# An antibody Fv against a DUF2147 domain-containing protein

A loop tryptophan, surrounded by heavy-chain side chains in the starting model, is the most distinctive residue of this site on a DUF2147 domain-containing protein from Alphaproteobacteria. All structures and binding effects described here come from computation, not measurement.

Target sequence: MKISLLRSSVAIAGLLAFTVTASAASPFGTWKRPDGSTAKVSDCGGKMCGVVTSGKKSGFKMFKGIPKTGANTWAGDMWHPKMGSWMTFNGTVKLSGNQLSVKGCAIGKSMCDSETWTR

Starting Fv: VH: EVQLVQSGAEVKKPGASVKVSCKASGYNFTISIIHWVRQAPGQGLEWIGGISLHFDETIYRRKFQGRVTMTADTSTSTVYMELSSLRSEDTAVYYCARARNLRFDYWGQGTLVTVSS VL: DVQVTQSPSSLSASVGDRVTITCRSSQSLKDFIGANLLSWYLHKPGKAPQLLIYEASVRASGVPDRFSGSGSGTDFTLTISSLQPEDFATYYCMQVLKPPFTFGQGTKVEIK

Structure prediction before any mutation:
Amino acid sequence: MKISLLRSSVAIAGLLAFTVTASAASPFGTWKRPDGSTAKVSDCGGKMCGVVTSGKKSGFKMFKGIPKTGANTWAGDMWHPKMGSWMTFNGTVKLSGNQLSVKGCAIGKSMCDSETWTR
Amino acid sequence: EVQLVQSGAEVKKPGASVKVSCKASGYNFTISIIHWVRQAPGQGLEWIGGISLHFDETIYRRKFQGRVTMTADTSTSTVYMELSSLRSEDTAVYYCARARNLRFDYWGQGTLVTVSS
Amino acid sequence: DVQVTQSPSSLSASVGDRVTITCRSSQSLKDFIGANLLSWYLHKPGKAPQLLIYEASVRASGVPDRFSGSGSGTDFTLTISSLQPEDFATYYCMQVLKPPFTFGQGTKVEIK
């Protein structure tokens, strides 16, 4: 039996090439909302902006400059097409693969609503 | 800390205009929503209107439509309310207030506008 | 327009009293997610109004827990469980569901 070198050295090096295939999927780009409309999410000065880009509410700015608050999370003031421009919500956006979770709560958190955007 | 600082008291004659300023600090002004509320002597609070910088929109109570204009200057983080064709019943303390979910959590100190012959 | 009407218009009370103020809306103040869009403010002469309660029952930051709000739909109540010297003021409800946003006529709470 050859010592074998056990080849062990080779295997270990190969196995530890867990490429940090970074979960660096970008949240930016065009997303489809549950109601069939689309929204564009963009980088605006190092923050996140989102605008509805199709349907009856095209042009509605859902968020403008919400900061990153975690690895794949952004949070800040948000608006919803159903309530218009005069009602502000606590917004949270979370990226998970090809899904964007968009959650808005009343400021007092008495009620929340969320939707999942896909691409 | 959020602060709203208003311009000083004004004395005006009937038919004139007044422009009250409201300087904001301590938060993101570019998505700001500011409302104006007044109180005439011996009266309750009255909503006048609001300006949304996020949506570039204004809304005015019908009785002020055509006499009130709200504007903003983002370079100075300042909102303005101009009321024209002043009458004696426009004598009031005028407040600006920041809105979040139409919750007016921070208010200016108030500006007394007196309209007298 | 949505009208809100307060009761009473004024009241006299002593320090330590329980005070109850009601606000009735001409239509439901629930939004599309079920939140009740009614607020309560305190206002003293020479001072800016102060937010006490929003979404009918949520206390604003820094507001003492002797202040509580309740109600749903069209009928709302502000309660001060034990009146303090600093609580003598005029109280306003405000509907914020639909423009024009409207205040109640106010309730003046005076020292007895």

Numbering is sequential along each chain. Binder residues are marked heavy or light; unmarked residues, such as that tryptophan, W86, belong to the target. Each round is compared with the baseline, the best design so far.

## The W86 loop and its neighbouring strands

Round 1 tests heavy S52M + heavy A99V. Heavy S52 rests against W86, while heavy A99 only grazes T88. If we introduce this pair, we see looser predicted binding, and the baseline stands. The complex cannot be modelled reliably, so contacts offer no explanation, although methionine may be too long for the space beside W86.

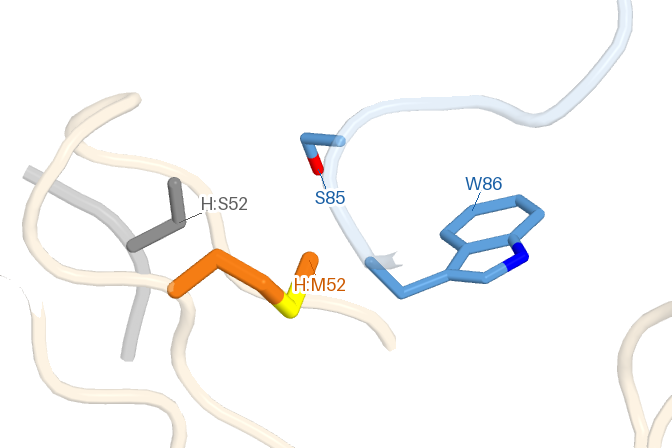
Heavy S52M near S85 and W86, with the old side chain gray, the new one orange and target residues blue. Dashes in these pictures mark polar contacts in a single prediction; the text goes by what most predictions agree on, which may be fewer bonds.

Round 2 tests heavy T30S + heavy N101H + light A35V. Heavy T30 brushes K64, heavy N101 contacts T88 and I107, and light A35 meets M111. The predicted result is an improvement, and all three mutations enter the baseline. Heavy H101 adds F89, light V35 adds A106 and light F32 reaches D113, while heavy S30 remains peripheral. Fuller coverage of nonpolar surface may outweigh the contacts that light E55 loses with A106 and S110.

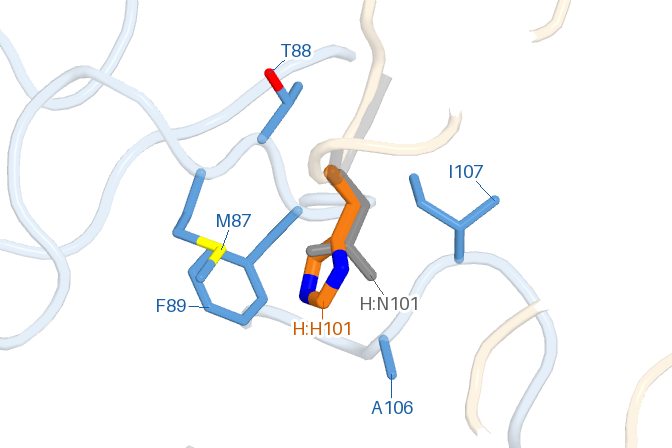
Heavy N101H beside T88, F89 and I107.

Round 3 tests heavy I31Y + heavy S52F + light I33V. Heavy I31 lies against D77 and W79, heavy S52 against W86, and light I33 against M111 and D113. Their effect on computed binding is to weaken it greatly, so none is kept. No dependable binding geometry emerges. A bulky residue at heavy 52 is again a suspect, but is not tested alone.

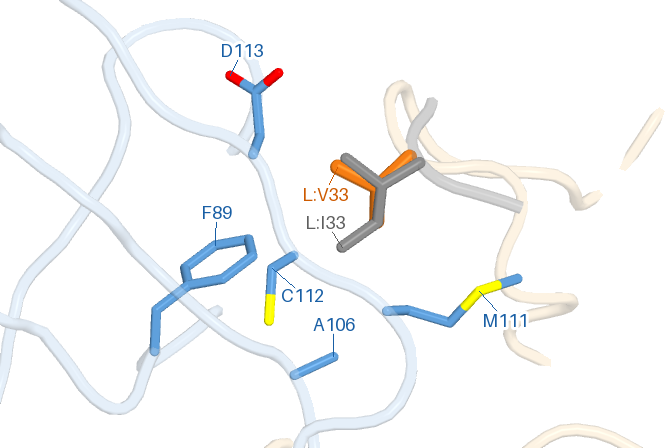
Light I33V with F89, M111, C112 and D113.

Round 4 tests heavy S52N + heavy A99E + light V58A. Heavy S52 touches W86, heavy A99 has no lasting contact, and light V58 covers G108 and K109. The combination leaves the Fv a weaker binder in prediction and is dropped. Heavy N52 gains a hydrogen bond to the S85 backbone, but light A58 loses touch with the target and heavy L102 leaves W86. Heavy E99 only skims that ring, where an unpaired charge could be costly.

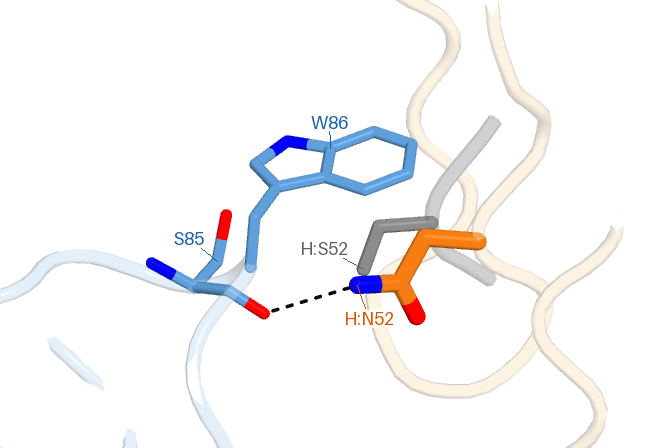
Heavy S52N beside S85 and W86.

## The K61 and W79 patch

Round 5 tests heavy H54Q + heavy I59Y. Heavy H54 hydrogen-bonds to the K61 backbone and sits against K61, K64 and W79; heavy I59 contacts W86. With these mutations, the modelled Fv appears to bind less tightly, and the baseline holds. Heavy Q54 retains only W79, whereas heavy Y59 still meets W86. The likelier cost is the lost histidine, whose ring offers both a flat surface and hydrogen bonding.

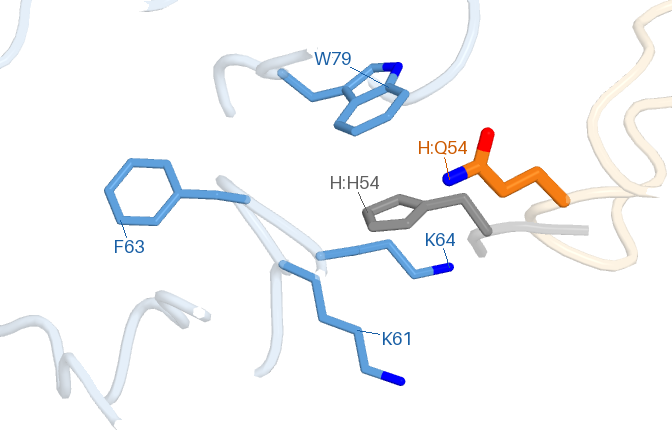
Heavy H54Q among K61, F63, K64 and W79.

Round 6 tests heavy I31K + heavy F55W. Heavy I31 contacts D77 and W79, and heavy F55 lies among F60, K61, W79 and S85. By prediction, the Fv probably binds about as tightly as before, and the pair is not adopted. Heavy W55 trades F60 for K64 and hydrogen-bonds to the S85 backbone. Heavy K31 finds no stable partner, and heavy R100 loses its salt bridge to D77. Gains and losses may cancel.

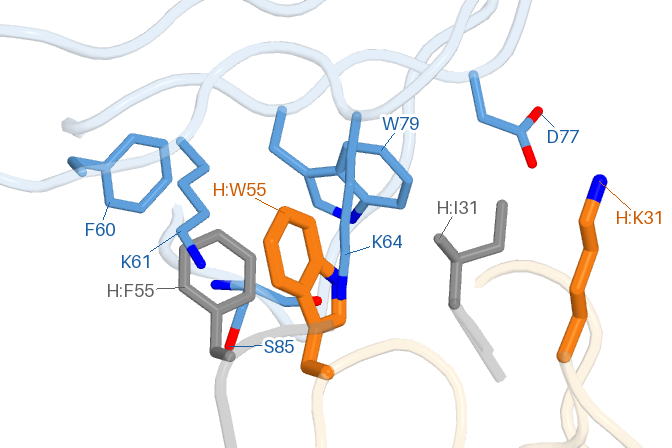
Heavy F55W + heavy I31K with F60, K61, K64, D77, W79 and S85.

## Light CDR1 and heavy CDR3 around M83 and F89

Round 7 tests heavy R103S + light D31A + light F32T. Heavy R103 touches I107, light D31 touches M83, and light F32 spans H80, K82, M83 and D113. On introducing them, we see looser computed binding, so they are set aside. Light A31 keeps M83, but light T32 merely grazes K82 and heavy S103 gives up I107. Threonine is probably too small to replace the broad aromatic contact.

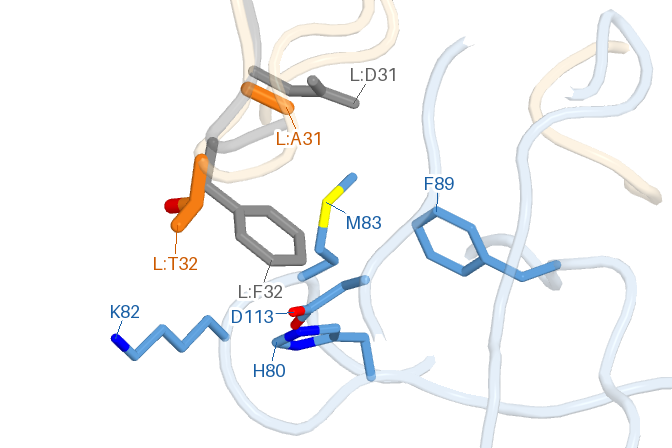
Light F32T + light D31A near H80, K82, M83 and D113.

Round 8 tests heavy S52Y + heavy L102I + light I33K. Heavy S52 meets W86, heavy L102 meets W86 and M87, and light I33 meets M111 and D113. The prediction amounts to a large setback, leaving the baseline unchanged. The Fv's placement is too uncertain to read contacts from. Crowding at heavy 52 would fit rounds 1 and 3, though altered branching at heavy 102 or charge at light 33 could contribute.

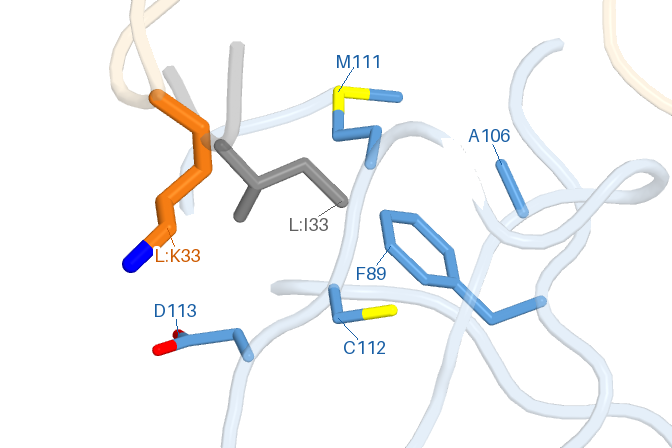
Light I33K with F89, M111, C112 and D113.

Round 9 tests heavy H101N + light F32Y + light V35A. Heavy H101 contacts T88, F89 and I107; light F32 contacts H80, K82, M83 and D113; light V35 contacts A106 and M111. What they do to modelled binding is weaken it, and they are discarded. The two reversions surrender F89 and A106, the contacts they gained in round 2. Hydrogen bonds from light Y32 to D113 and light E55 to S110 apparently do not compensate.

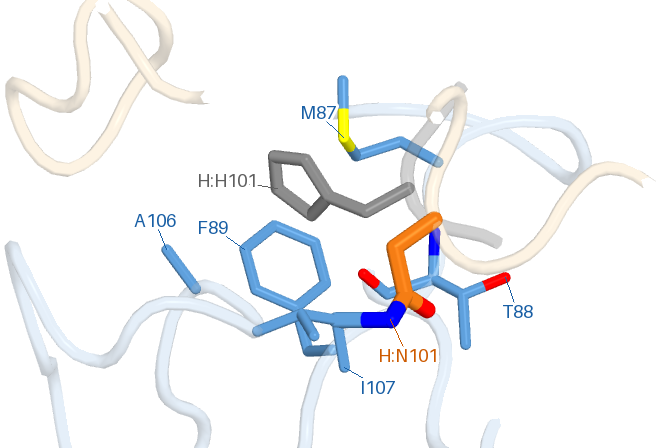
Heavy H101N beside T88, F89 and I107.

Round 10 tests heavy A99I + light D31L + light F101Y. Of the old residues, only light D31 has a steady contact, with M83. The set leaves the Fv a stronger predicted binder and becomes the baseline. Light L31 reaches M83, M87 and F89, a hydrophobic cluster that should suit leucine better than aspartate. Heavy I99 stays off the target and light Y101 only brushes W86, though either may help by shaping the loops.

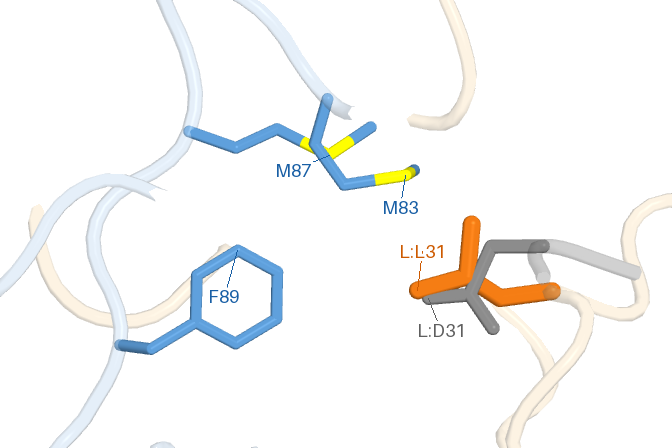
Light D31L with M83, M87 and F89.

## Heavy CDR1 and CDR2 around W86

Round 11 tests heavy I33V + light V35S + light V96D. Heavy I33 leans on W86, light V35 on A106 and M111, and light V96 skims M87. With this set, the Fv appears to bind far less tightly in the model, and the baseline stays. Heavy V33 keeps W86, but light S35 retains only a glancing contact with M111 and light D96 has none. Replacing nonpolar groups with polar ones, and perhaps burying a charge, is the likely cost.

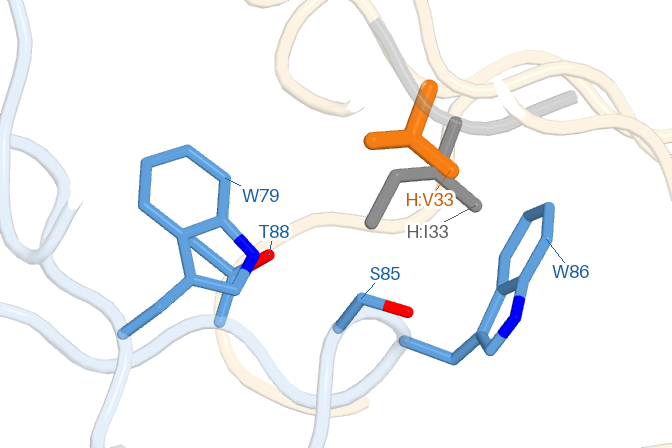
Heavy I33V near W79, S85, W86 and T88.

Round 12 tests heavy N28D + heavy S52N. Heavy N28 makes no persistent contact, and heavy S52 rests on W86. The pair probably leaves the Fv binding more tightly, as computed, and both are carried forward. Heavy N52 keeps W86 and hydrogen-bonds to the S85 backbone. Further hydrogen bonds link heavy E57 to W86 and the heavy H101 backbone to that of T88. Heavy D28 stays off the target, so the asparagine is the likelier contributor; in round 4, its companions may have masked a benefit.

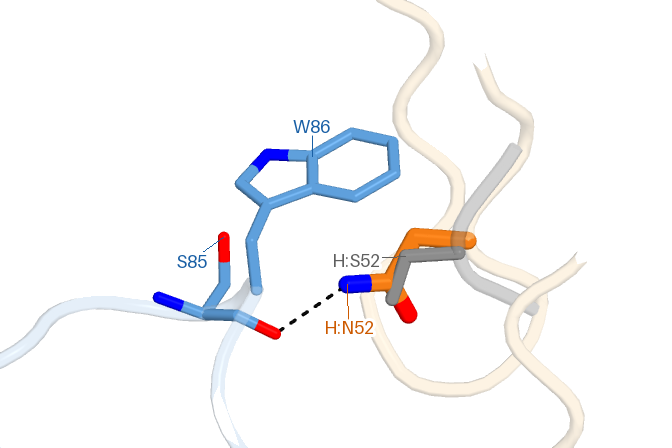
Heavy S52N with S85 and W86.

## The D77 and D113 flanks

Round 13 tests heavy I31L + light F32T. Heavy I31 contacts K64, D77 and W79, and light F32 contacts H80, M83 and D113. If we make both changes, we see much looser predicted binding, and neither is retained. Heavy L31 only grazes K64, and light T32 disengages. Contact thins on both chains at once, which may explain the size of the loss. Leucine matches isoleucine in volume, so branching may matter at heavy 31.

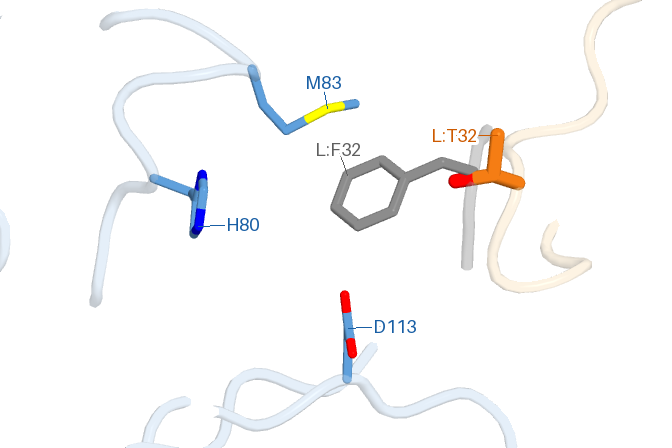
Light F32T near H80, M83 and D113.

Round 14 tests heavy F55Y + heavy H101N + light L31A. Heavy F55 touches F60, K61, W79 and S85, and light L31 touches M83, M87 and F89. Heavy H101 hydrogen-bonds to D77 and lies along T88, F89 and N90. The computed outcome is a large setback, and the baseline holds. Heavy Y55 preserves its contacts, but light A31 keeps only M83. Heavy N101 loses D77 and F89 while hydrogen-bonding to N90. Uncovering F89 from both chains is a plausible cause.

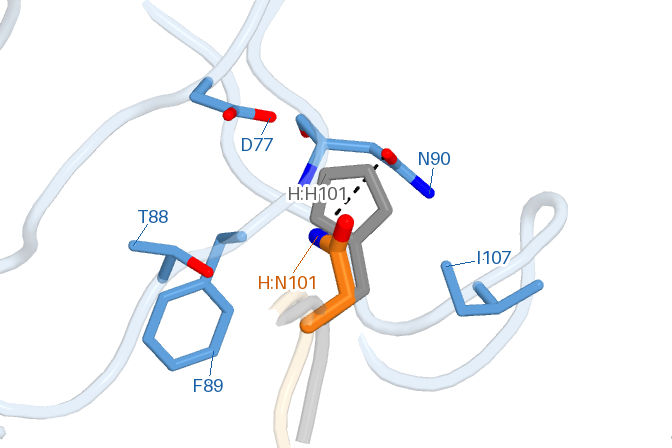
Heavy H101N among D77, T88, F89, N90 and I107.

Round 15 tests heavy I51L + light F32Y + light I33V. Heavy I51 brushes W86, light F32 meets H80, M83 and D113, and light I33 now meets F89, C112 and D113. Their effect is to weaken predicted binding, so they are dropped. Heavy L51 changes little, but light Y32 has no stable contact and light V33 meets only M111. Since tyrosine does reach the target in round 9, a shift of the whole loop may be responsible.

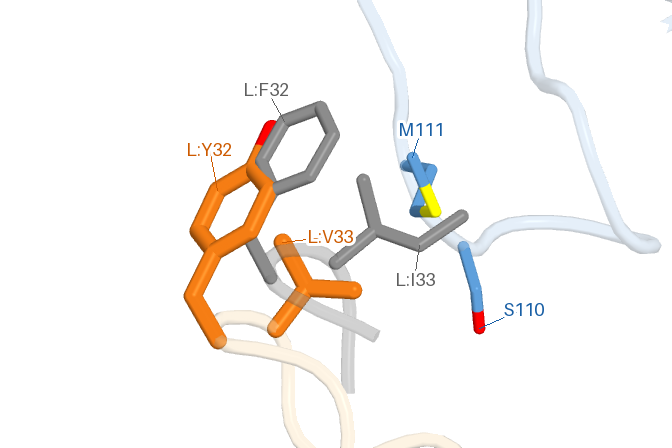
Light I33V + light F32Y near S110 and M111, with the old binder laid onto the new pose.

## Heavy CDR2 and the I107 side

Round 16 tests heavy G50Y + light V58Y. Heavy G50 skims W86, and light V58 has no lasting contact in this baseline. The pair leaves the Fv a far weaker binder in the model and is not kept. Light Y58 only grazes S110. Heavy Y50 does contact W86, but heavy H35 and heavy N52 lose their packing against it, suggesting that the added ring disrupts the tryptophan's pocket.

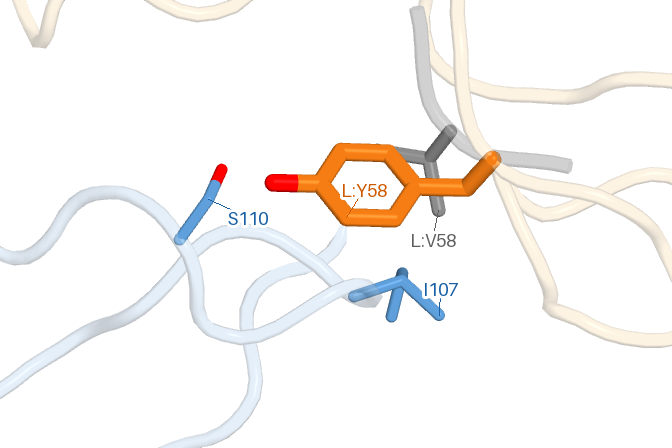
Light V58Y near I107 and S110.

Round 17 tests heavy H54A + heavy I59M + heavy H101T. Heavy H54 engages K61, K64 and W79, heavy I59 touches W86, and heavy H101 engages D77, T88, F89 and N90. With these mutations, the Fv appears in prediction to bind less tightly, and the baseline stands. Heavy M59 keeps W86. Heavy A54 loses K61 despite gaining a backbone hydrogen bond to K64, and heavy T101 loses the bonds to D77 and T88. Neither small residue seems able to replace histidine.

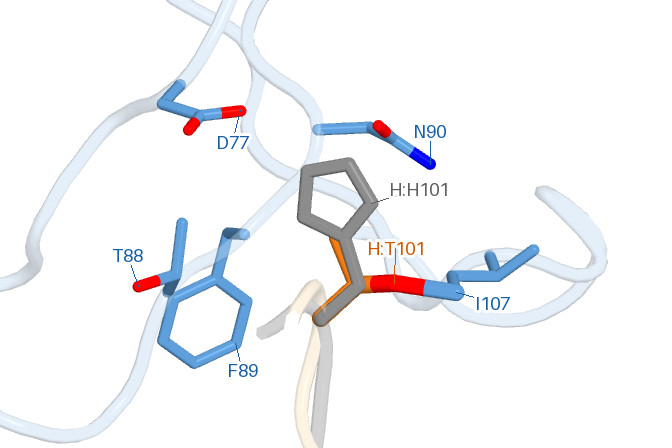
Heavy H101T among D77, T88, F89, N90 and I107.

## The interface as a whole

The best design is the round 12 baseline, predicted to bind far better than the starting Fv and modelled with a confident interface. It carries heavy N28D + T30S + S52N + A99I + N101H and light D31L + A35V + F101Y.

Final Fv: VH: EVQLVQSGAEVKKPGASVKVSCKASGYDFSISIIHWVRQAPGQGLEWIGGINLHFDETIYRRKFQGRVTMTADTSTSTVYMELSSLRSEDTAVYYCARIRHLRFDYWGQGTLVTVSS VL: DVQVTQSPSSLSASVGDRVTITCRSSQSLKLFIGVNLLSWYLHKPGKAPQLLIYEASVRASGVPDRFSGSGSGTDFTLTISSLQPEDFATYYCMQVLKPPYTFGQGTKVEIK

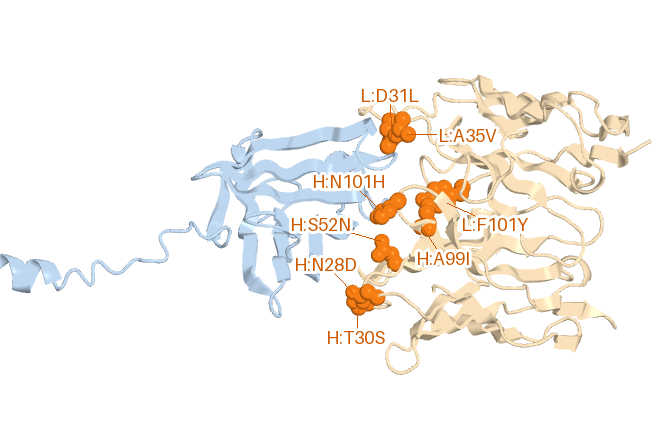
The final complex, with the target pale blue, the binder pale orange and side chains that differ from the start as orange spheres.

Because mutations come in groups, preferences at single positions are inferences. Around W86, the predictions favor a snug pocket lined by heavy I33, H35, N52, E57 and I59, with the compact amide at heavy 52 bonding to the S85 backbone. On the K61 and W79 patch, they favor isoleucine at heavy 31, histidine at heavy 54 and an aromatic ring at heavy 55. D77 pairs with heavy R100 and heavy H101, and that histidine also covers F89.

The hydrophobic surface of M83, M87, F89, A106 and M111 is best met by aliphatic side chains: light L31, I33, V35 and L37, together with heavy L102. Phenylalanine at light 32 extends that coverage to H80 and D113.

The predictions disfavor bulk at heavy 50 or 52, replacement of the histidines at heavy 54 and 101, and possibly acidic residues at heavy 99 or light 96. They also argue against smaller or more polar side chains where light CDR1 covers the hydrophobic surface.